User: The target is a cyclophilin TM1367-like domain-containing protein from the TACK group.

Target sequence: MKRLRVYTKATGFVEIELLYDRNPKTVNAVLRVLPIESMALRWGDEVYFEVPVYIEKENAQEIVEKGDVAYWDTGHCICIFFGPTPATMRDEIRAAEPVNVFGRVIGDPEVFRRVRSGDKIRLELVRS

Starting nanobody, numbered sequentially: EVQLVESGGGLVQAGGSLRLSCVASGITGNLTHMAWYRQPPGNERDWVATIFRGHAVYADSVKGRFTVSRDNAKNTLYLQMNSLEPEDTATYYCWDELDEIWGQGTLVTVSS

Computed backbone of the complex, before any changes:
Amino acid sequence: MKRLRVYTKATGFVEIELLYDRNPKTVNAVLRVLPIESMALRWGDEVYFEVPVYIEKENAQEIVEKGDVAYWDTGHCICIFFGPTPATMRDEIRAAEPVNVFGRVIGDPEVFRRVRSGDKIRLELVRS
Amino acid sequence: EVQLVESGGGLVQAGGSLRLSCVASGITGNLTHMAWYRQPPGNERDWVATIFRGHAVYADSVKGRFTVSRDNAKNTLYLQMNSLEPEDTATYYCWDELDEIWGQGTLVTVSS
């Protein structure tokens, strides 16, 4: 089973399991461009970064779960959610627009609270 | 160093329009990662809209009525607010995501 890992100086390596059943085209599109180096941005309890992936909405959803990793087609970004965003209403985690969830953080996604806008971020394949 | 100054607020009747401006100074880059927030009286600050590299996304409550735009030559972010409702009454703030800096706000009051 393939896994990804994301690295920032603030978090170290954090592993991500792939969710093929939800958005398989998105998973494959991300895999084809690895490794990715980019710049992290913060949006409430979300970290996102631009990637060279140019696909449309697949089975996109607006409400996500803590630790979800998703693709936002409008901005060509990968998003990592760890809590409420500026779009959140009440007790939900809400993306600004529907996103293709393709992964889930393994371990505690609260570590992404350490990430600031401007931080370098790297996404790569973990080989077993 | 980086400053954001909002203007254009005021009193307007329901159904009316206003355009808010946010002038950035001391900024070293573009207006590529900017947002508008608002704080209704006695309430928390709510997200209104975001610009990300020329793309705009909006909160559901303002979608179709509000438009963000920018003029890079003037280092100015705009919020065009149409079909205003009393519920739009708030202090409106400009936010620079990269520098994590707020403006001082401009008050919009919508009377019925």

Advisor: Every structure and outcome here comes from computational prediction, with nothing measured in a lab.

User: The first step is Phe52Asp/Arg53Ile/His55Arg/Val57Leu, in the binder's CDR2. On the target, Phe52 lies against Tyr48, Trp72, Gly75 and Cys77, Arg53 salt-bridges Glu50, His55 hydrogen-bonds to Thr74's backbone, and Val57 meets Ala96 and Glu97. What happens?

Advisor: Predicted affinity is far lower, with no reliable binding mode. Putting a carboxylate beside aromatic rings while removing a salt bridge may be too costly.

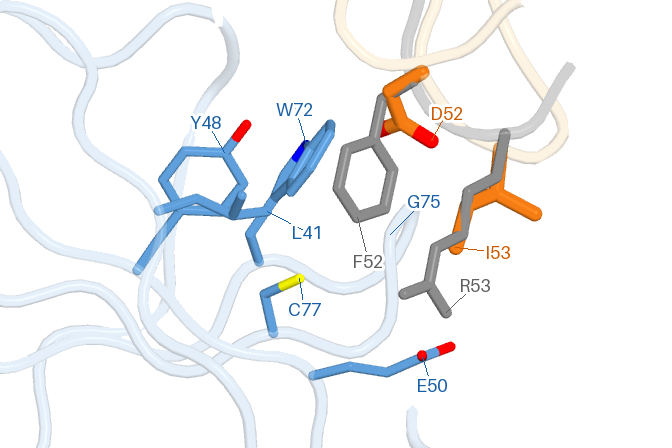
Phe52Asp/Arg53Ile overlaid on the starting pose near target Tyr48, Glu50 and Trp72, with old side chains gray, new ones orange and target residues blue. Throughout, dashed lines are the polar contacts of just the one model drawn; a bond that most other predictions lack is treated as absent in the text.

User: What about Thr50Lys/Arg53Gln/Glu97Ser? Binder Thr50 grazes target Trp43, Arg53 pairs with target Glu50, and the binder's CDR3 Glu97 hydrogen-bonds to target Tyr48.

Advisor: This is predicted to be severely damaging. The complex becomes uncertain, perhaps because position 53 loses its charge and a long lysine crowds target Trp43.

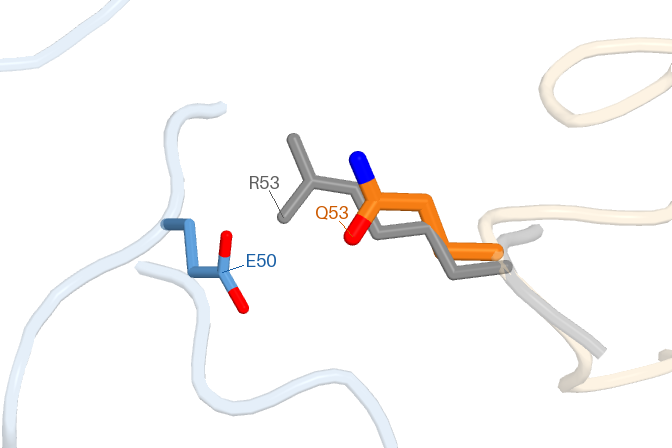
Arg53Gln overlaid on the starting pose beside target Glu50.

User: And His33Leu/Phe52Lys/His55Val? His33, in CDR1, brushes target Leu41 and Tyr48, while Phe52 and His55 cover the target's Trp72 patch and Thr74.

Advisor: Much lower affinity is predicted. Lys52 salt-bridges target Glu46 but leaves Gly75 and Cys77, and Val55 lacks the backbone hydrogen bond. Binder Tyr37 also loses target Pro86, suggesting an unfavorable shift in docking.

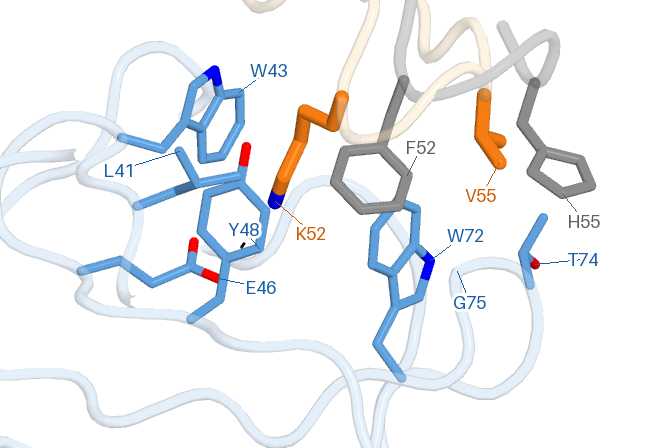
Phe52Lys/His55Val near target Glu46, Tyr48, Trp72 and Thr74.

User: How does Val57Tyr/Leu98Trp fare? Val57 rests on target Ala96 and Glu97, and Leu98 skims target Met39 and Leu41.

Advisor: It is predicted to be very damaging, and no dependable pose emerges. Either large ring could exceed the available space.

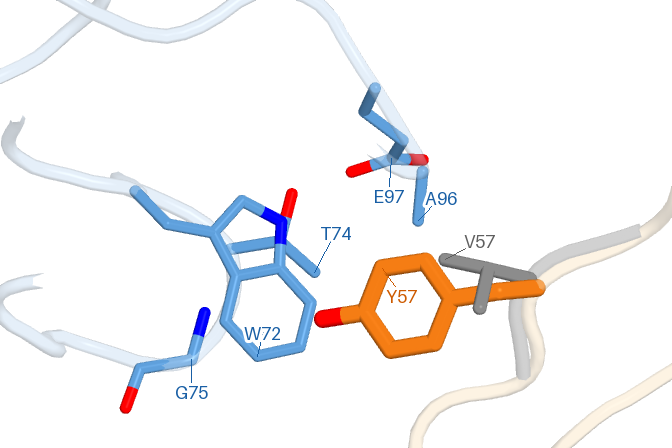
Val57Tyr overlaid on the starting pose near target Trp72, Ala96 and Glu97.

User: Thr50Tyr/Leu98Asn replaces light contacts with target Trp43, Met39 and Leu41. What follows?

Advisor: Predicted affinity is lower. Tyr50 leans on target Trp43 and hydrogen-bonds to Tyr48, while Asn98 leaves target Met39. Losing a hydrophobic side chain may outweigh the added bond.

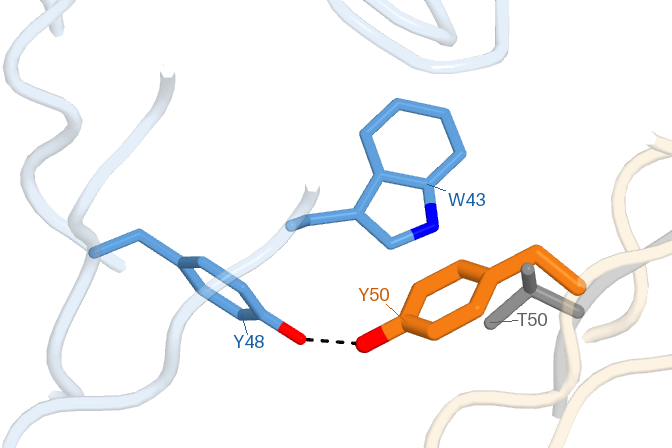
Thr50Tyr with target Trp43 and Tyr48.

User: What of Phe52Ile/Leu98Ile/Glu100Thr? Phe52 sits on target Tyr48 and Trp72, Leu98 lies near target Met39, and Glu100 salt-bridges target Arg116.

Advisor: The set is predicted to be tolerated, without displacing the current lead. Ile52 keeps both aromatic partners, and binder Arg53 gains a hydrogen bond to target Gly75's backbone. The Arg116 salt bridge disappears, so it seems dispensable here.

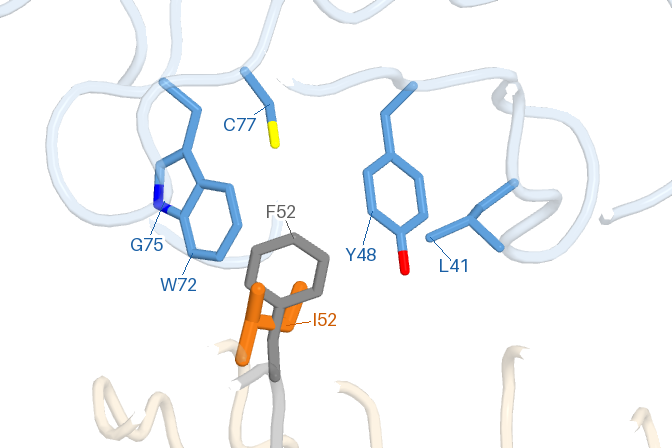
Phe52Ile near target Tyr48, Trp72 and Gly75.

User: Next is His33Arg/Val57Ser/Glu100Asp. The old residues meet target Leu41 and Tyr48, Ala96 and Glu97, and Arg116, respectively.

Advisor: Predicted affinity drops sharply, leaving no trustworthy pose. Arginine may be too long for its site, and serine offers little nonpolar surface.

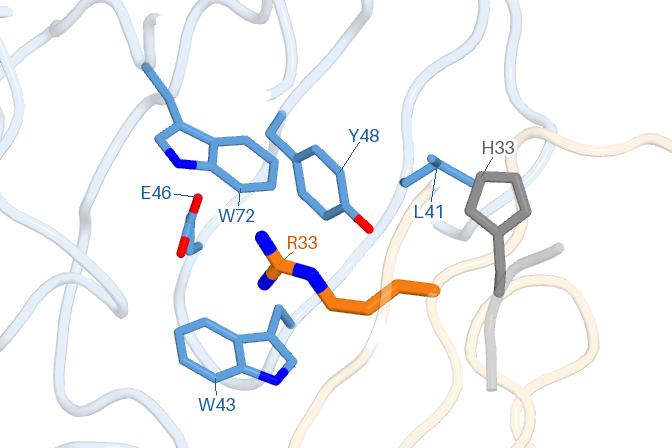
His33Arg near target Leu41, Glu46 and Tyr48.

User: And His33Ile/Phe52Tyr/Arg53Tyr/Glu97Ser? Binder His33, Phe52 and Glu97 all border target Tyr48, and Arg53 pairs with target Glu50.

Advisor: The combination is predicted to be highly damaging, with the binder's placement unresolved. Disturbing three neighbors of target Tyr48 plus the salt bridge may be too much.

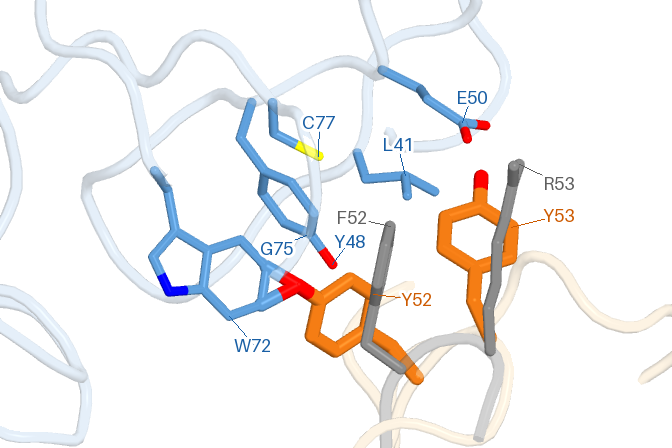
Phe52Tyr/Arg53Tyr overlaid on the starting pose near target Tyr48, Glu50 and Trp72.

User: What does Phe52Asn/Glu97Gln/Leu98Ile/Glu100Asn do? Binder Phe52 and Glu97 contact target Tyr48, Leu98 grazes target Met39, and Glu100 pairs with target Arg116.

Advisor: Predicted affinity is about unchanged, so the current lead stays. Asn52 hydrogen-bonds to target Tyr48, Gln97 adds bonds to target Arg42 and Ser117, and Ile98 settles against target Met39. These gains may offset losing the ring and the salt bridge.

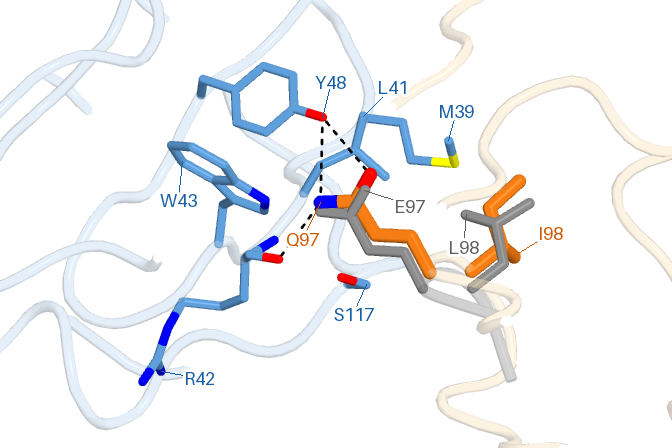
Glu97Gln/Leu98Ile near target Met39, Arg42, Tyr48 and Ser117.

User: How about Phe52Trp/Arg53Asn, where the old pair covers the target's Trp72 patch and salt-bridges its Glu50?

Advisor: That is predicted to be damaging. Trp52 keeps phenylalanine's partners and reaches target Glu50, with which Asn53 forms only a hydrogen bond. The extra bulk or the lost charge could be responsible.

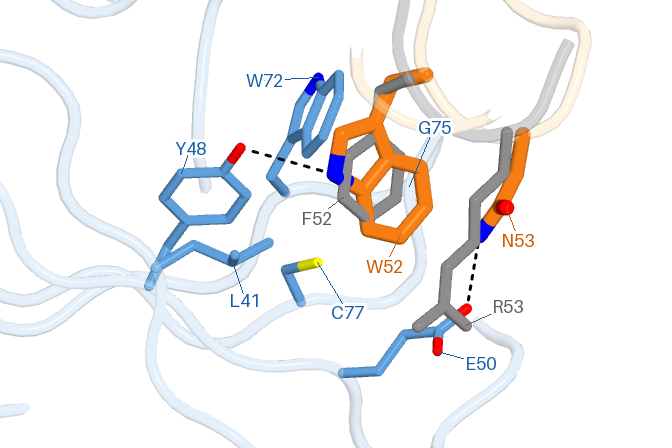
Phe52Trp/Arg53Asn near target Tyr48, Glu50 and Trp72.

User: Consider Arg53Lys/Ala56Ile/Glu97Asn/Asp99Gln. Arg53 pairs with target Glu50 and binder Glu97 bonds to target Tyr48, while Ala56 and Asp99 have no lasting contacts.

Advisor: This is predicted to be advantageous, and becomes the current lead. Lys53 preserves the salt bridge, Asn97 hydrogen-bonds to target Ser117 and Arg42's backbone, and binder Thr50 now bonds to target Trp43. Ile56 and Gln99 make no stable contact. A short amide plausibly suits those polar partners, though no substitution is isolated.

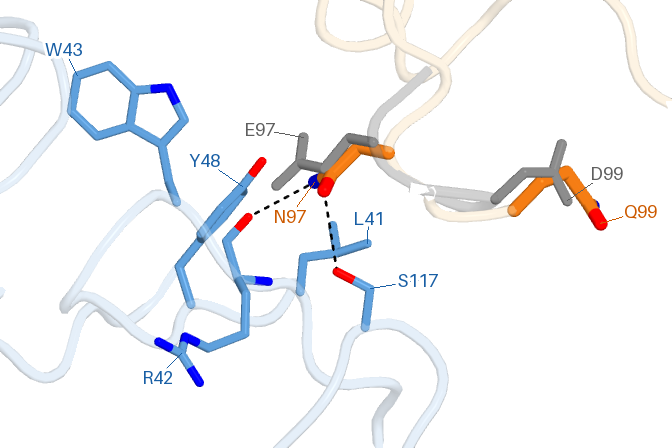
Glu97Asn/Asp99Gln near target Arg42, Tyr48 and Ser117.

User: From there, what about Phe52Trp/His55Ser/Val57Ile/Asn97Met? In order, the old residues engage the target at the Trp72 patch, Thr74, Ala96 and Glu97, and Arg42 and Ser117.

Advisor: Far lower affinity is predicted, without a credible pose. Methionine cannot reproduce asparagine's side-chain bonds, and tryptophan may crowd its site.

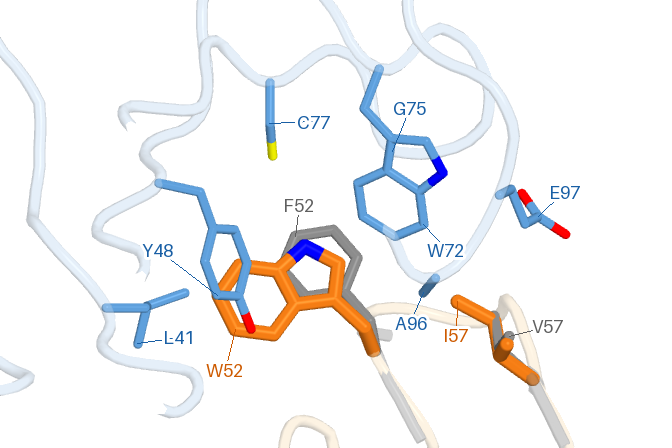
Phe52Trp/Val57Ile overlaid on the current lead's pose near target Tyr48, Trp72 and Ala96.

User: And Asn97Gly/Leu98Gly? Asn97 bonds to target Arg42 and Ser117, and Leu98 brushes target Met39 and Leu41.

Advisor: The pair is predicted to be damaging. Gly97 retains only its backbone bond to target Ser117, and binder Thr50 loses its bond to target Trp43. Two glycines probably also loosen CDR3.

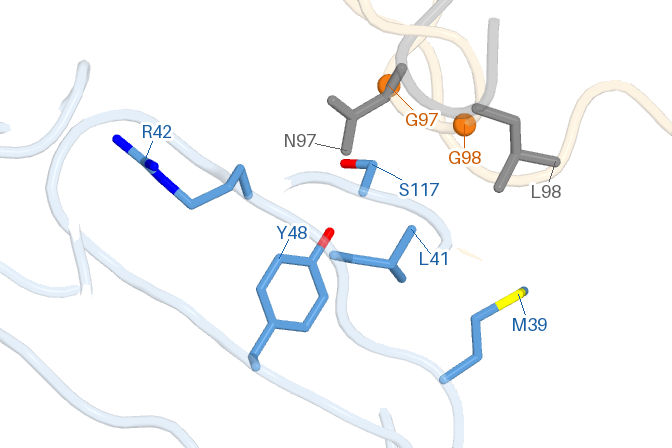
Asn97Gly/Leu98Gly near target Met39, Arg42 and Ser117.

User: What happens with Thr50Ile/Lys53Val/Glu100Leu? These positions currently bond to target Trp43, salt-bridge target Glu50 and lie against target Ser117.

Advisor: Predicted affinity comes out lower. Ile50 touches target Trp43 without a hydrogen bond, Val53 loses contact, and Leu100 only skims target Ser117. Nonpolar side chains cannot replace the polar pairings, which likely explains the loss.

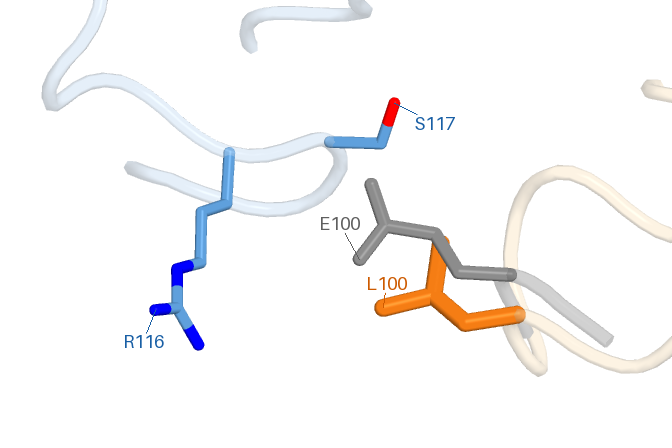
Glu100Leu near target Arg116 and Ser117.

User: Then Val57Asn/Asn97Tyr? Val57 rests on target Ala96 and Glu97, while Asn97 bonds to target Arg42 and Ser117.

Advisor: It is predicted to be strongly damaging, and docking becomes unreliable. Asparagine may be too polar at 57, or tyrosine too bulky at 97.

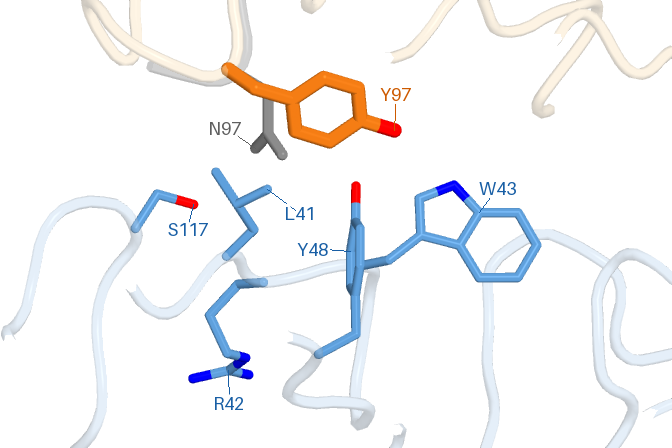
Asn97Tyr overlaid on the current lead's pose near target Arg42, Tyr48 and Ser117.

User: What about His55Ile/Val57Ile? His55 touches target Thr74 and bonds to its backbone, and Val57 meets target Ala96 and Glu97.

Advisor: Predicted affinity is higher, making this the current lead. Ile55 stays against target Thr74 without the hydrogen bond, and Ile57 contacts target Trp72 and Glu97. Better hydrophobic coverage is a likely reason. Val57Ile also appeared in an unfavorable set, so its companions matter.

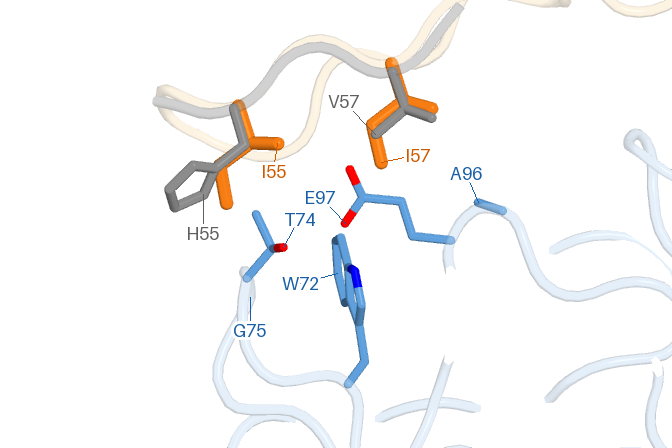
His55Ile/Val57Ile near target Trp72, Thr74 and Glu97.

User: And Thr28Gly/Thr32Asp/Gly54Glu, at CDR1 and CDR2 positions with no persistent target contact?

Advisor: These are predicted to be advantageous and carry forward into the current lead. None of the new residues holds a contact either, although binder Ile55 now reaches target Trp72. Direct contacts do not readily explain the gain.

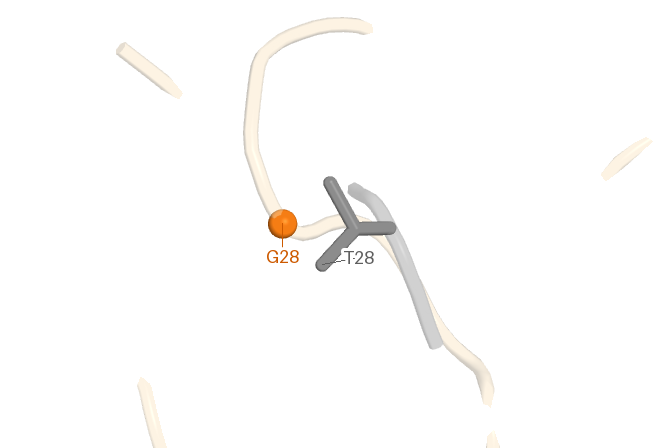
Thr28Gly, with no target residue close enough to draw.

User: How does Thr50Arg/Phe52Leu/Asn97Ser/Glu100Gln fare? On the target, Thr50 bonds to Trp43, Phe52 spans the patch around Trp72, Asn97 bonds to Arg42 and Ser117, and Glu100 engages Arg116 and Ser117.

Advisor: Predicted affinity is much lower. Arg50 lies against target Trp43 and Trp72 without the hydrogen bond, Leu52 keeps only Trp72, Ser97 loses target Arg42, and Gln100 drops the salt bridge. The losses probably add up.

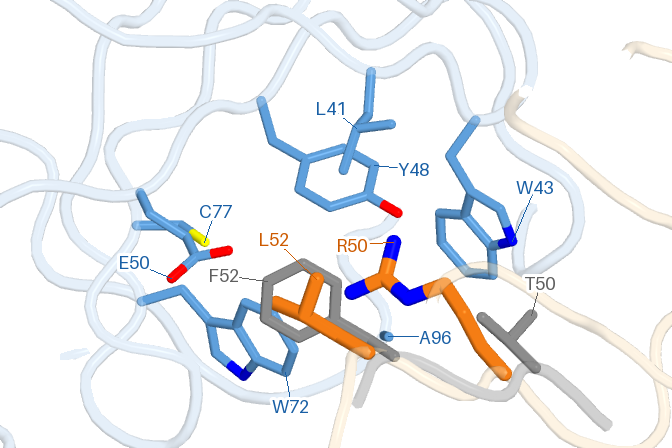
Thr50Arg/Phe52Leu near target Trp43, Tyr48 and Trp72.

User: And Phe52Trp/Leu98Glu/Glu100Lys? Phe52 covers that same patch, Leu98 rests on target Met39, and Glu100 pairs with target Arg116.

Advisor: This is predicted to be severely damaging, with no convincing complex. Lys100 might repel target Arg116, Glu98 would put charge beside target Met39, and tryptophan may again be oversized.

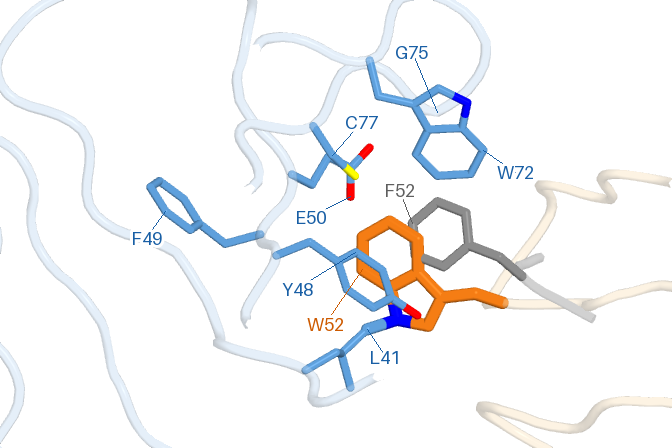
Phe52Trp overlaid on the current lead's pose near target Tyr48, Glu50 and Trp72.

User: Which design comes out best, and what does this target want?

Advisor: The best carries Thr28Gly/Thr32Asp/Arg53Lys/Gly54Glu/His55Ile/Ala56Ile/Val57Ile/Glu97Asn/Asp99Gln. Its interface is confidently modelled, and its predicted affinity is far higher than the starting nanobody's.

Final sequence: EVQLVESGGGLVQAGGSLRLSCVASGIGGNLDHMAWYRQPPGNERDWVATIFKEIIIYADSVKGRFTVSRDNAKNTLYLQMNSLEPEDTATYYCWDNLQEIWGQGTLVTVSS

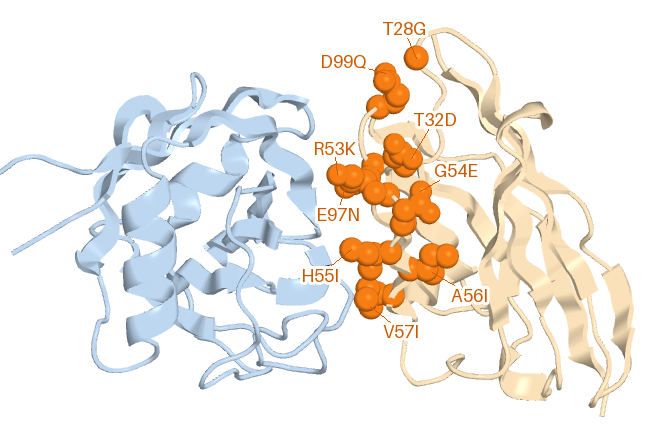
The final complex, with the target pale blue, the binder pale orange and side chains that differ from the start as orange spheres.

The predictions favor a hydrophobic core: binder Phe52 over target Tyr48 and Trp72, isoleucines at 55 and 57 around target Trp72 and Thr74, and the never-varied framework Trp47 against target Trp43, Pro86 and Ala87. Around it, they favor binder Thr50 bonding to target Trp43, a positive charge at 53 for target Glu50, an amide at 97 for target Arg42 and Ser117, and leucine or isoleucine at 98 beside target Met39. Binder positions 52 and 100 have some latitude, since sets with isoleucine or asparagine at 52 and a neutral polar residue at 100 are tolerated.

The predictions disfavor sets that replace binder His33 or Thr50, neutralize 53, put tryptophan or a charge at 52, or make 57 or 98 polar or aromatic. Because substitutions always come in groups, these preferences are inferences from recurring patterns.